Designing a minibinder against a SnoaL-like protein

A binder for this site on a SnoaL-like protein from Actinomycetes had to suit two kinds of surface. Aromatic rings offered nonpolar area to cover, while nearby charged side chains and loop backbone needed polar partners to replace the water they would lose. All structures and binding effects described here were predicted by computation, and none was measured.

Target sequence: MNAFHTDGRIVDVSRTITGHDAIRAWARNEVIGGTLQVLEIVERRPNGQKLLVRWAPAGSEGWRAHYDFTVRGDRISVAELQYA

Starting binder, 93 residues: SLSEEEKIQRASDVTTELAKGIREGKVSPDEIRAALREIVELGKRVKNDDPHVYMGFKLARDYPEHARIYIEVFAASGHAKFEKLAAKIAAAN

Here is the predicted structure of the unmutated complex.
Amino acid sequence: MNAFHTDGRIVDVSRTITGHDAIRAWARNEVIGGTLQVLEIVERRPNGQKLLVRWAPAGSEGWRAHYDFTVRGDRISVAELQYA
Amino acid sequence: SLSEEEKIQRASDVTTELAKGIREGKVSPDEIRAALREIVELGKRVKNDDPHVYMGFKLARDYPEHARIYIEVFAASGHAKFEKLAAKIAAAN
């Protein structure tokens, strides 16, 4: 939550989630009970990173994904959730 | 023929475009059905169909106004996990 700017957003396949209240709800509803394992950093940029991760919601063996985030100052402005 | 990874990416593209069409009011019920059927078909004959089913779940969660179509397509899909998803959607709506 505090990792994002107040106008920060998460881009998912079905929707974009904007602002702290919506991101907090997203984390509560979609992240709790799941497992995120960072596998490697596939790209480093001056203003962000692209990670290869394994995401496993509860009851699933999970799948590989890219978590691509952009930073403004010391907080995340955009996080893109992509299938890998 | 598509690899398993290509099937996931294709399903992701279909889901993204369907979600956009729903938000913009630019899809007919038949176009929604066709997109959902493609997502289901791409999730057949793969070792791990969880990401495909999860895409169906996300559409139902984010655009519940089309719940009857999701239930219709997923219940008739011939895919056990999508059929279970249809029941879950029906119970929530």

The target presented Trp63 and Tyr83 on strands, Glu30 on a helix, and loops spanning Asp12 to Arg15 and Ser60 to Gly62. The starting binder met them mainly with its first and third helices. The first lay along target Tyr83, Val13 and Ser14, while the third ran from the aromatic rings to the charged residues. Every change below was made in the binder.

1. Changing Gln9 to Tyr, Thr16 to Leu, Asp50 to Thr and Met55 to Phe was predicted to weaken binding relative to the starting design. Thr16 had hydrogen-bonded to the backbone of target Val13, and Asp50 to target Ser60, while Met55 had rested against target Tyr83. Leucine lacks a hydroxyl and phenylalanine is stiffer than methionine, so lost bonding or poor fit may have contributed. The variant could not be placed reliably on the target, and the starting design was kept.

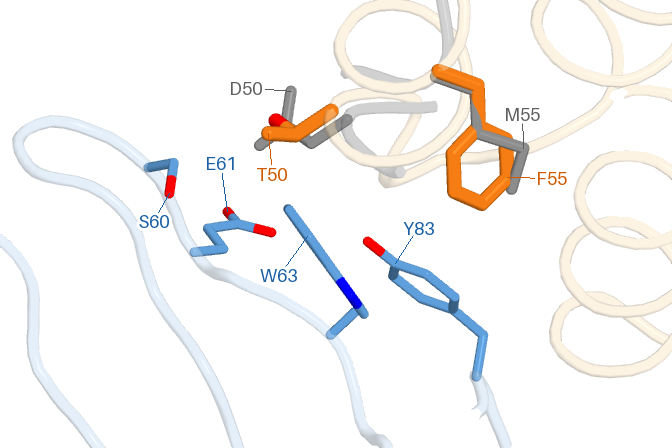
Asp50 to Thr and Met55 to Phe are shown near target Ser60, Trp63 and Tyr83, with old side chains gray, new ones orange and target residues blue. These views use one predicted model apiece and draw its polar contacts as dashes; the text counts only contacts that most of the models share.

2. With Tyr54 to Asp and Phe57 to Arg, both in the third helix, the variant ranked far higher. Tyr54 had lain against target Pro57 and Trp63. The shorter Asp54 still touched Trp63 but also reached target Tyr83 and hydrogen-bonded to it. Phe57 had lacked a regular partner, whereas Arg57 formed a salt bridge with target Glu30. Binder Lys58 also gained a hydrogen bond to Tyr83, although binder Ser12 drew away from that ring. The new polar pairings probably explained the gain, but the two changes were not separated. Both were carried forward in what became the best design so far.

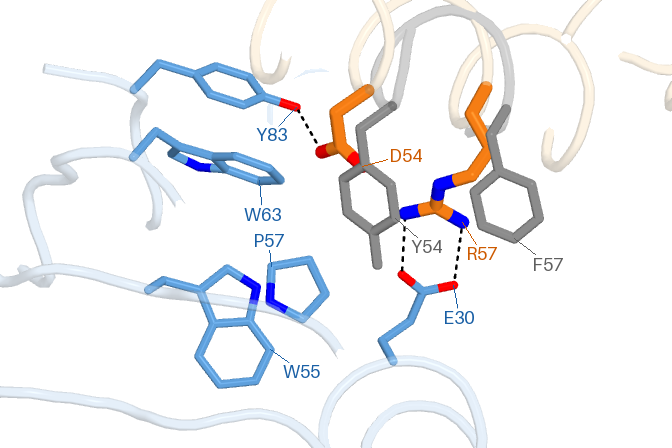
Tyr54 to Asp and Phe57 to Arg are shown with target Glu30, Pro57, Trp63 and Tyr83.

3. The variant combining Ile8 to Leu, Lys58 to Ile, Arg61 to Gln and Asp62 to Pro greatly underperformed the best design so far in silico. Lys58, Arg61 and Asp62 had formed salt bridges with target Asp12, Glu30 and Arg15, respectively, and all their replacements were neutral. Proline, which cannot donate a backbone hydrogen bond, may also have disturbed the end of the third helix. No dependable binding arrangement emerged, and the changes were dropped.

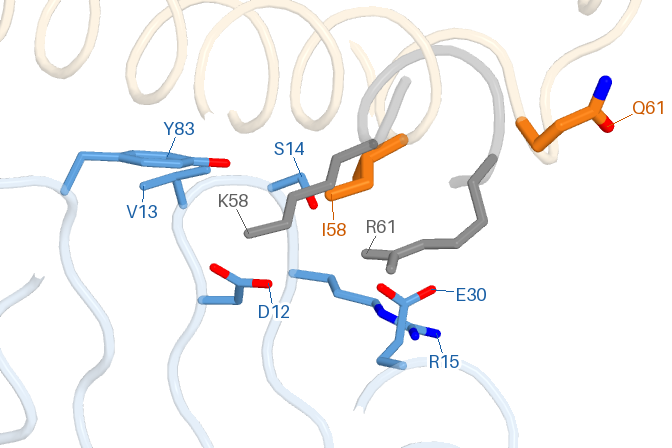
Arg61 to Gln and Lys58 to Ile are laid onto the earlier design's pose near target Asp12, Arg15, Glu30 and Tyr83.

4. Arg61 to Glu together with Asp62 to Tyr left the ranking about level. The salt bridges to target Glu30 and Arg15 disappeared from these positions, and Glu61 only grazed target Asn29 and Glu30. Tyr62, however, spread across target Asp12, Val13, Arg15 and Trp26, hydrogen-bonding to Asp12 and Trp26. The first helix exchanged some contacts for others. Broad aromatic contact may have offset the lost charge pairs, but with no net gain the variant was not adopted.

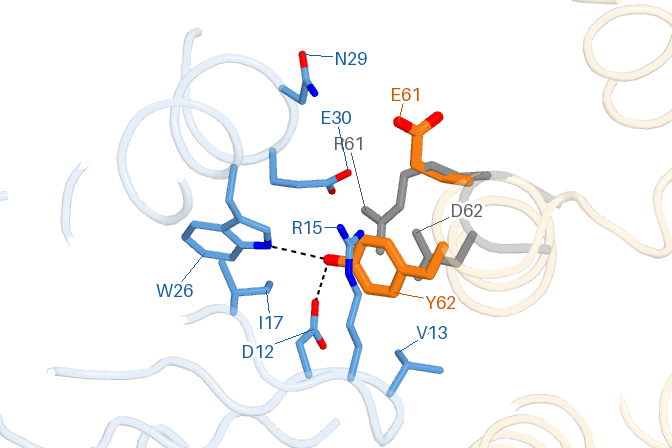
Asp62 to Tyr and Arg61 to Glu are shown among target Asp12, Arg15, Trp26 and Glu30.

5. Ile8 to Tyr and Asn48 to Val gave a variant that ranked lower. In the first helix, the larger Tyr8 touched target Ala84 in place of Tyr83. In the loop before the third helix, Val48 had no amide with which to keep the hydrogen bond to the backbone of target Gly62. Nearby, binder Asp50 lost its hold on target Ser60 and Trp63, and binder Asp49 came close to the like-charged target Glu61. This edge of the interface appeared to have loosened, and neither change was kept.

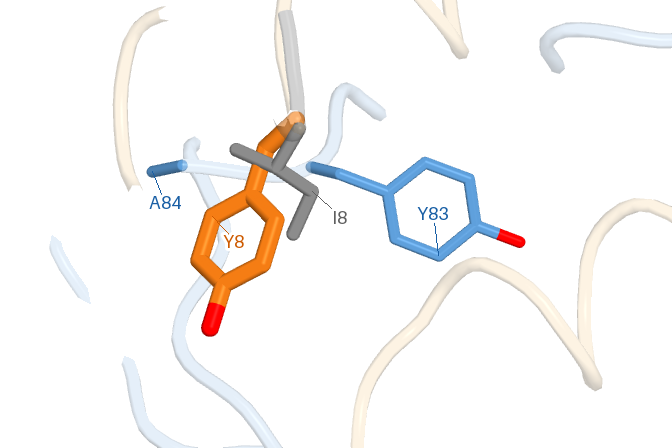
Ile8 to Tyr is shown beside target Tyr83 and Ala84.

6. A variant with Gln9 to Met, Arg23 to Ala, Asp54 to Asn and Lys58 to Gly was predicted to weaken binding greatly. Alanine could not reproduce the hydrogen bond from Arg23 to the backbone of target Ser14. Glycine removed the side chain that had linked target Asp12 and Tyr83, and it also tends to destabilize helices. Asn54 preserved the shape of aspartate without its charge. The variant's position on the target was uncertain, leaving these as possible causes, and it was set aside.

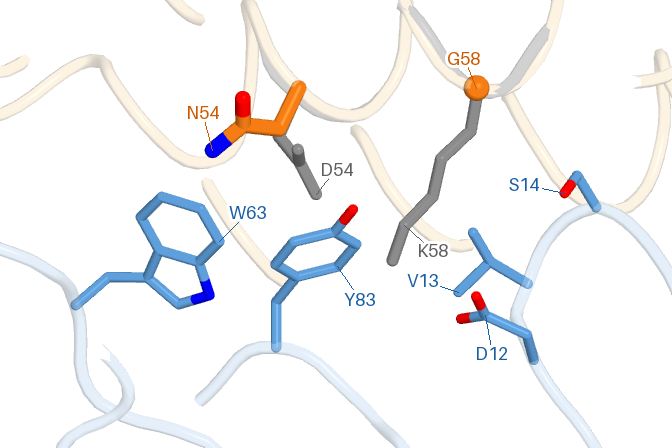
Asp54 to Asn and Lys58 to Gly are laid onto the earlier design's pose near target Asp12, Trp63 and Tyr83.

7. Lys7 to Leu, Asp54 to Tyr, Lys58 to Leu and Ala92 to Asn together ranked far lower. Positions 7 and 92 had made no lasting contact with the target, but Asp54 and Lys58 had both hydrogen-bonded to target Tyr83. Restoring the bulky starting tyrosine and removing the lysine's charge plausibly undid that arrangement, although the model was too uncertain to show it. The changes were discarded.

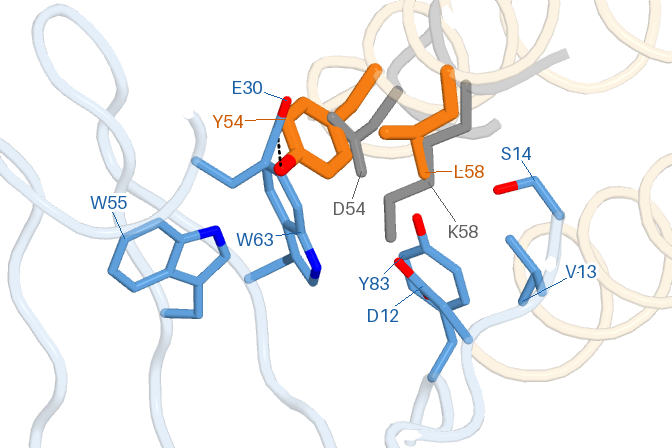
Asp54 to Tyr and Lys58 to Leu are shown with target Asp12, Trp63 and Tyr83.

8. The combination of Ile8 to His, Thr16 to Lys, Met55 to Leu and Lys58 to Tyr underperformed by a wide margin in silico. Ile8 and Met55 had provided nonpolar cover for target Tyr83, which polar histidine and branched leucine may have matched poorly. The Thr16 hydroxyl that had bonded to target Val13 was gone, and Tyr58 could not form a salt bridge with target Asp12. No convincing complex was obtained, and the best design so far stood.

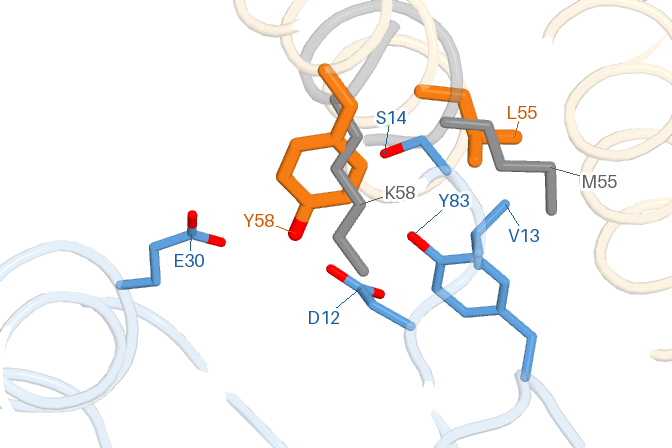
Lys58 to Tyr and Met55 to Leu are shown near target Asp12, Val13 and Tyr83.

9. Pro51 to Phe with Lys58 to Arg was predicted to weaken binding sharply. Phe51 touched target Trp63 and Tyr83 as proline had, and Arg58 retained the salt bridge with target Asp12. However, Arg58 made no hydrogen bond to Tyr83, binder Asp54 lost that residue altogether, and binder Met55 shifted from it to target Val13. Binder Asp50 gained contacts with the target loop at Ser60 and Glu61. Either larger side chain could have upset the fit around Tyr83, and both were dropped.

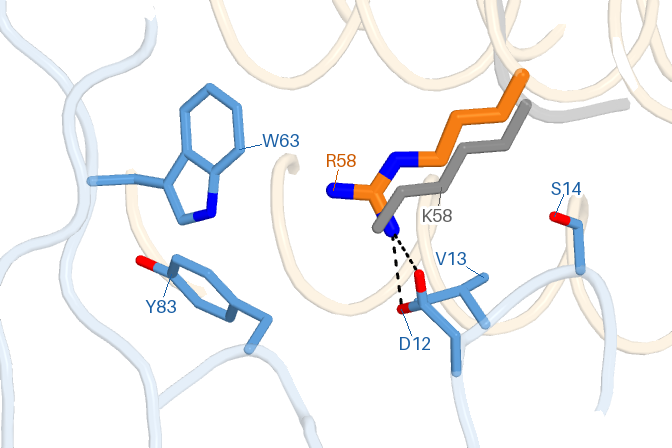
Lys58 to Arg is shown with target Asp12, Val13, Trp63 and Tyr83.

10. Changing Asn48 to Glu, Met55 to Val, Lys58 to Met and Asp62 to Trp produced a far lower ranking. Methionine is about as long as lysine but offered no charge to target Asp12, and Trp62 likewise gave up the pairing with target Arg15. Val55 shortened the reach toward target Tyr83, while Glu48 replaced the amide that had bonded to target Gly62. These losses could only be inferred, since the variant found no well-defined placement. It was not retained.

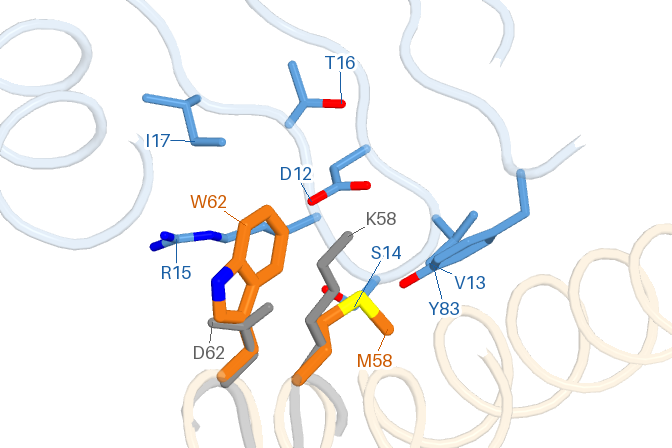
Asp62 to Trp and Lys58 to Met are laid onto the earlier design's pose near target Asp12, Ser14, Arg15 and Tyr83.

11. The variant with Ala19 to Asp and Arg57 to Tyr fell far down the ranking. Asp19 hydrogen-bonded to target Ser14, where alanine had simply touched it, and Tyr57 traded the salt bridge with target Glu30 for a hydrogen bond and close contact. Binder Ile8, Thr15 and Thr16 lost their contacts, though they had also done so in variant 4 without a net penalty. The missing charge pair, or the cost of desolvating Asp19, may therefore have mattered. Neither change was kept.

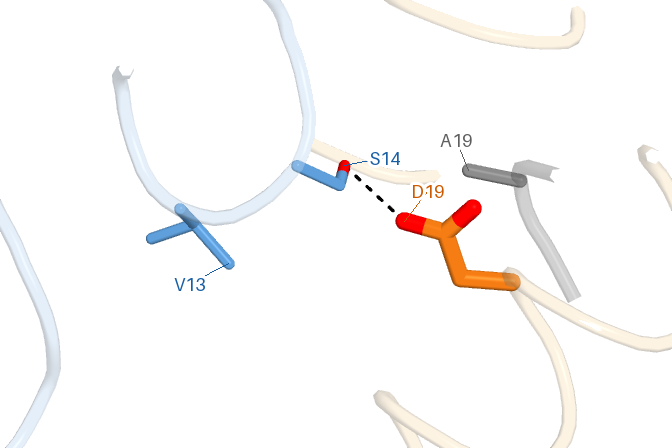
Ala19 to Asp is shown beside target Val13 and Ser14.

12. Arg57 to Ala and Arg61 to Tyr underperformed in silico. Both arginines had paired with target Glu30, whereas Ala57 no longer reached the target and Tyr61 leaned against target Asn29. Binder Asp54 and Tyr63 also lost close contact with target Tyr83 and Ser14, respectively. Variant 4 had tolerated replacing Arg61 with Arg57 still present, which suggested that Glu30 was best served by keeping a positive partner. The arginines stayed.

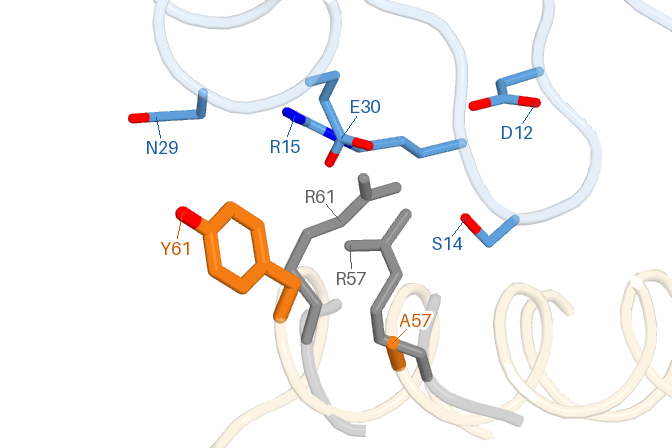
Arg61 to Tyr and Arg57 to Ala are shown near target Arg15, Asn29 and Glu30.

13. Glu5 to Asp, Arg23 to Glu, Asn48 to Gln and Asp54 to Glu were together predicted to weaken binding considerably. Glu23 could not donate a hydrogen bond to the backbone of target Ser14 as arginine could. Gln48 and Glu54 kept their functional groups but were longer by a methylene, perhaps enough to misalign them with target Gly62 and Tyr83. The complex was too poorly defined to distinguish these effects, and the changes were abandoned.

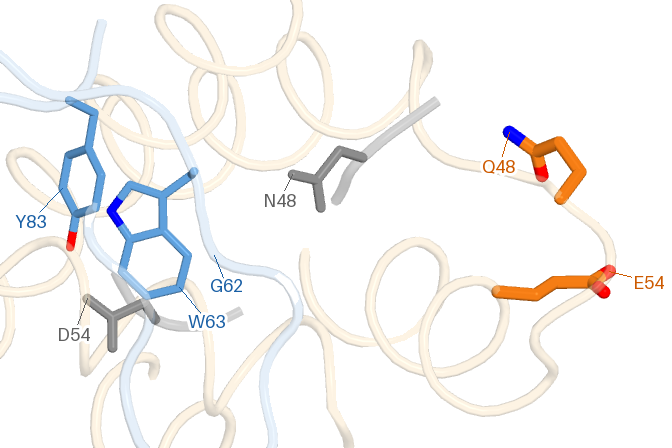
Asp54 to Glu and Asn48 to Gln are laid onto the earlier design's pose near target Gly62, Trp63 and Tyr83.

14. Thr15 to Val and Arg23 to Lys, both in the first helix, ranked far lower. Valine resembles threonine in shape, yet Val15 only brushed target Val13. Lysine kept the positive charge, but it is shorter than arginine and Lys23 lost the hydrogen bond to the backbone of target Ser14. Binder Ile8 and Thr16 lost their contacts too. The helix seemed to have loosened along its length, and both changes were rejected.

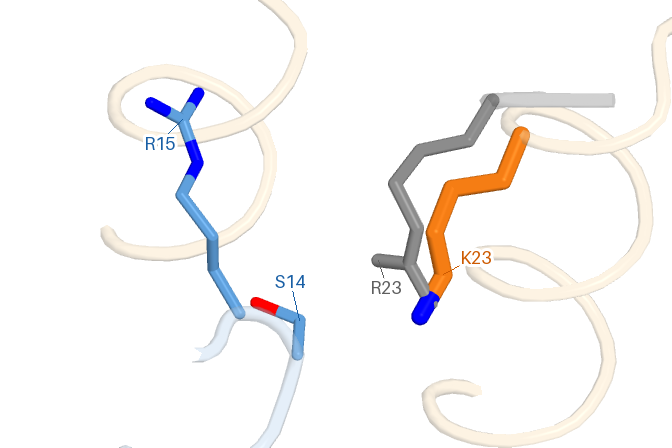
Arg23 to Lys is shown beside target Ser14 and Arg15.

15. Lys7 to Ala in the first helix, with Ala90 to Lys in the fifth, outperformed the best design so far in silico. Neither position made a persistent contact with the target before or afterward, so the contacts did not explain the gain. Alanine favors helices, and lysine near a helix's C-terminus can complement its dipole, so an effect on the binder's own fold was possible. Both changes were carried forward.

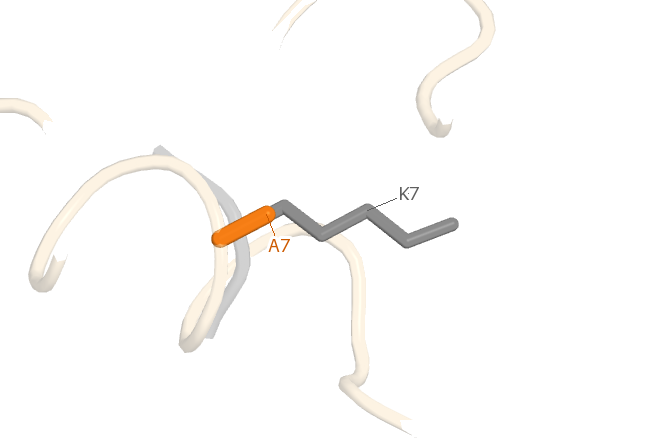
Lys7 to Ala is shown, with no target residue close enough to be drawn.

16. Ala19 to Ile, Asp54 to Lys, Arg61 to Tyr and Tyr63 to His ranked far below the updated design. Lys54 reversed the charge beside target Tyr83 and put it a helical turn from the positive binder Arg57 and Lys58. Ile19 may have crowded target Ser14, whose backbone had hydrogen-bonded to the longer Tyr63, and Tyr61 gave up a salt bridge with target Glu30. No trustworthy placement was found, and the variant was dropped.

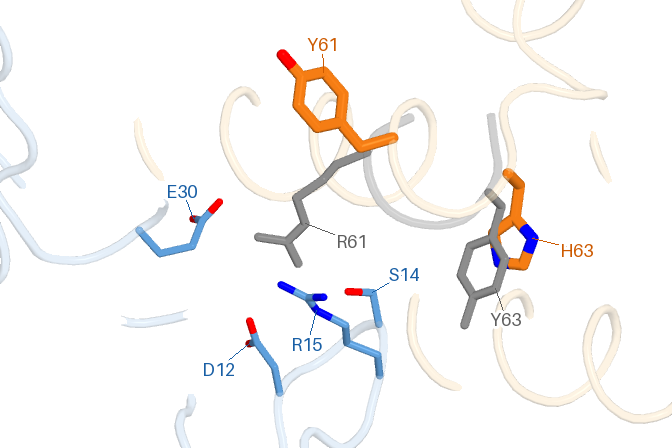
Arg61 to Tyr and Tyr63 to His are laid onto the earlier design's pose near target Asp12, Ser14, Arg15 and Glu30.

17. Ser12 to Gly, Asn48 to Gly, Met55 to Arg and Asp62 to Leu were predicted to weaken binding markedly. The glycines added flexibility and removed, among other things, the amide that had bonded to target Gly62. Arg55 put a charge where methionine had covered target Tyr83. Leu62 offered neither aspartate's charge for target Arg15 nor the hydroxyl of the tyrosine in variant 4. The binding arrangement was unresolved, so no single cause could be assigned, and none of the changes was kept.

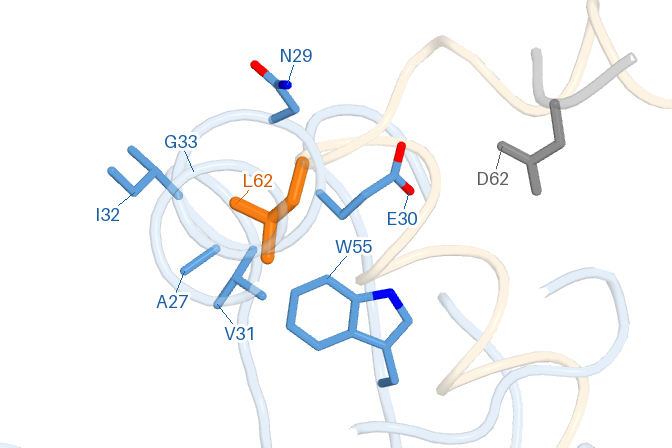
Asp62 to Leu is laid onto the earlier design's pose, with target Asn29, Glu30, Val31 and Trp55 among the residues drawn.

18. Pro51 to Asp with Lys58 to Arg heavily underperformed in silico. Asp51 replaced a compact nonpolar ring with a charge at a position that had faced target Trp63 and Tyr83, and the variant could not be positioned with confidence. Arg58 had now fared poorly alongside two very different residues at position 51. That cast suspicion on the arginine, but both variants had also lost the proline. Pro51 and Lys58 were retained.

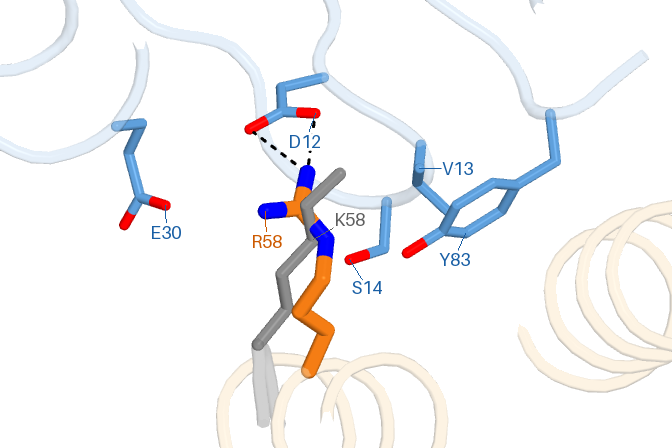
Lys58 to Arg is shown with target Asp12, Glu30 and Tyr83.

19. Asp13 to Glu, Asp49 to Ser, His52 to Phe and Glu83 to Arg were together predicted to strengthen binding. These positions, in the first, third and fifth helices, made no sustained contact with the target in either form. The gain at the interface was that binder Ile8 also reached target Ala84, which hardly explained the result by itself. Better helix stability or less negative charge near the target's acidic residues may have helped. All four changes were carried forward.

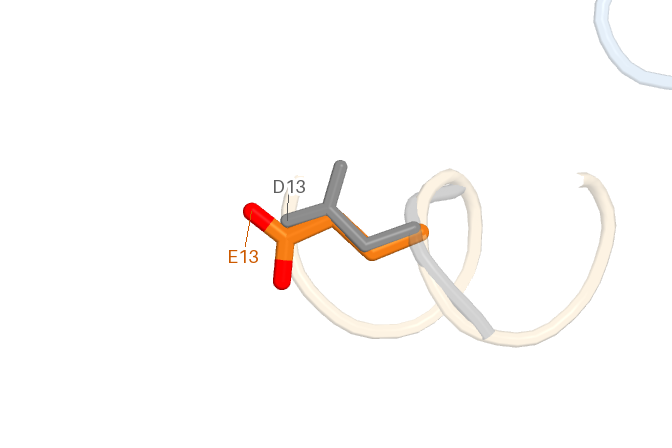
Asp13 to Glu is shown, with no target residue near enough to appear.

Variant 19 was the best design overall. It ranked far higher than the start and had a confidently predicted interface. It combined Tyr54 to Asp and Phe57 to Arg at the interface with Lys7 to Ala, Asp13 to Glu, Asp49 to Ser, His52 to Phe, Glu83 to Arg and Ala90 to Lys outside it.

Final binder: SLSEEEAIQRASEVTTELAKGIREGKVSPDEIRAALREIVELGKRVKNSDPFVDMGRKLARDYPEHARIYIEVFAASGHAKFRKLAAKIKAAN

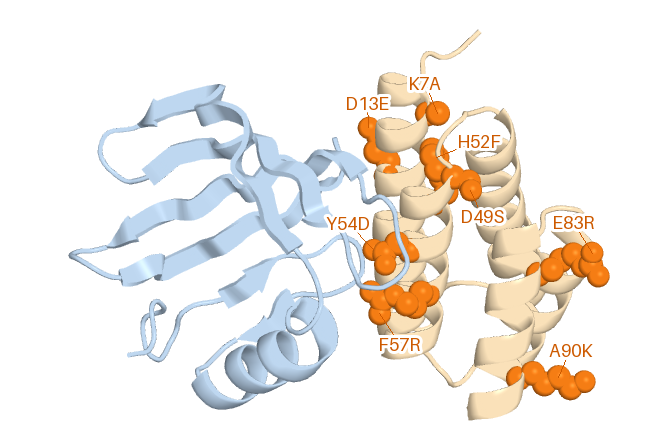
The whole final complex is shown with the target pale blue, the binder pale orange and side chains that differ from the start as orange spheres.

The predictions favored a binder that both covered and hydrogen-bonded to target Tyr83. Binder Ile8, Pro51 and Met55 supplied nonpolar contact, while a short carboxylate at position 54 and a lysine at 58 supplied the hydrogen bonds, with Lys58 also pairing with target Asp12. Target Glu30 was best matched by a positive side chain at binder position 57. Binder Arg61, which reached both Asp12 and Glu30 in the final model, and Asp62, paired with target Arg15, extended this charge pattern, although glutamate and tyrosine together served about as well there.

Along the target loops, the predictions favored keeping binder Thr15 and Thr16 beside Val13, a small Ala19 and hydrogen-bonding Arg23 and Tyr63 beside Ser14, Asn48 for the Gly62 backbone, and Asp50 for Ser60. They disfavored variants that replaced Asp54 or Lys58, even with similar residues, put bulk or charge at position 51, removed Arg57, or gave up the backbone hydrogen bonds of Arg23 or Asn48. Because the changes came in groups, these preferences were inferences about combinations, and no residue was shown to be essential on its own.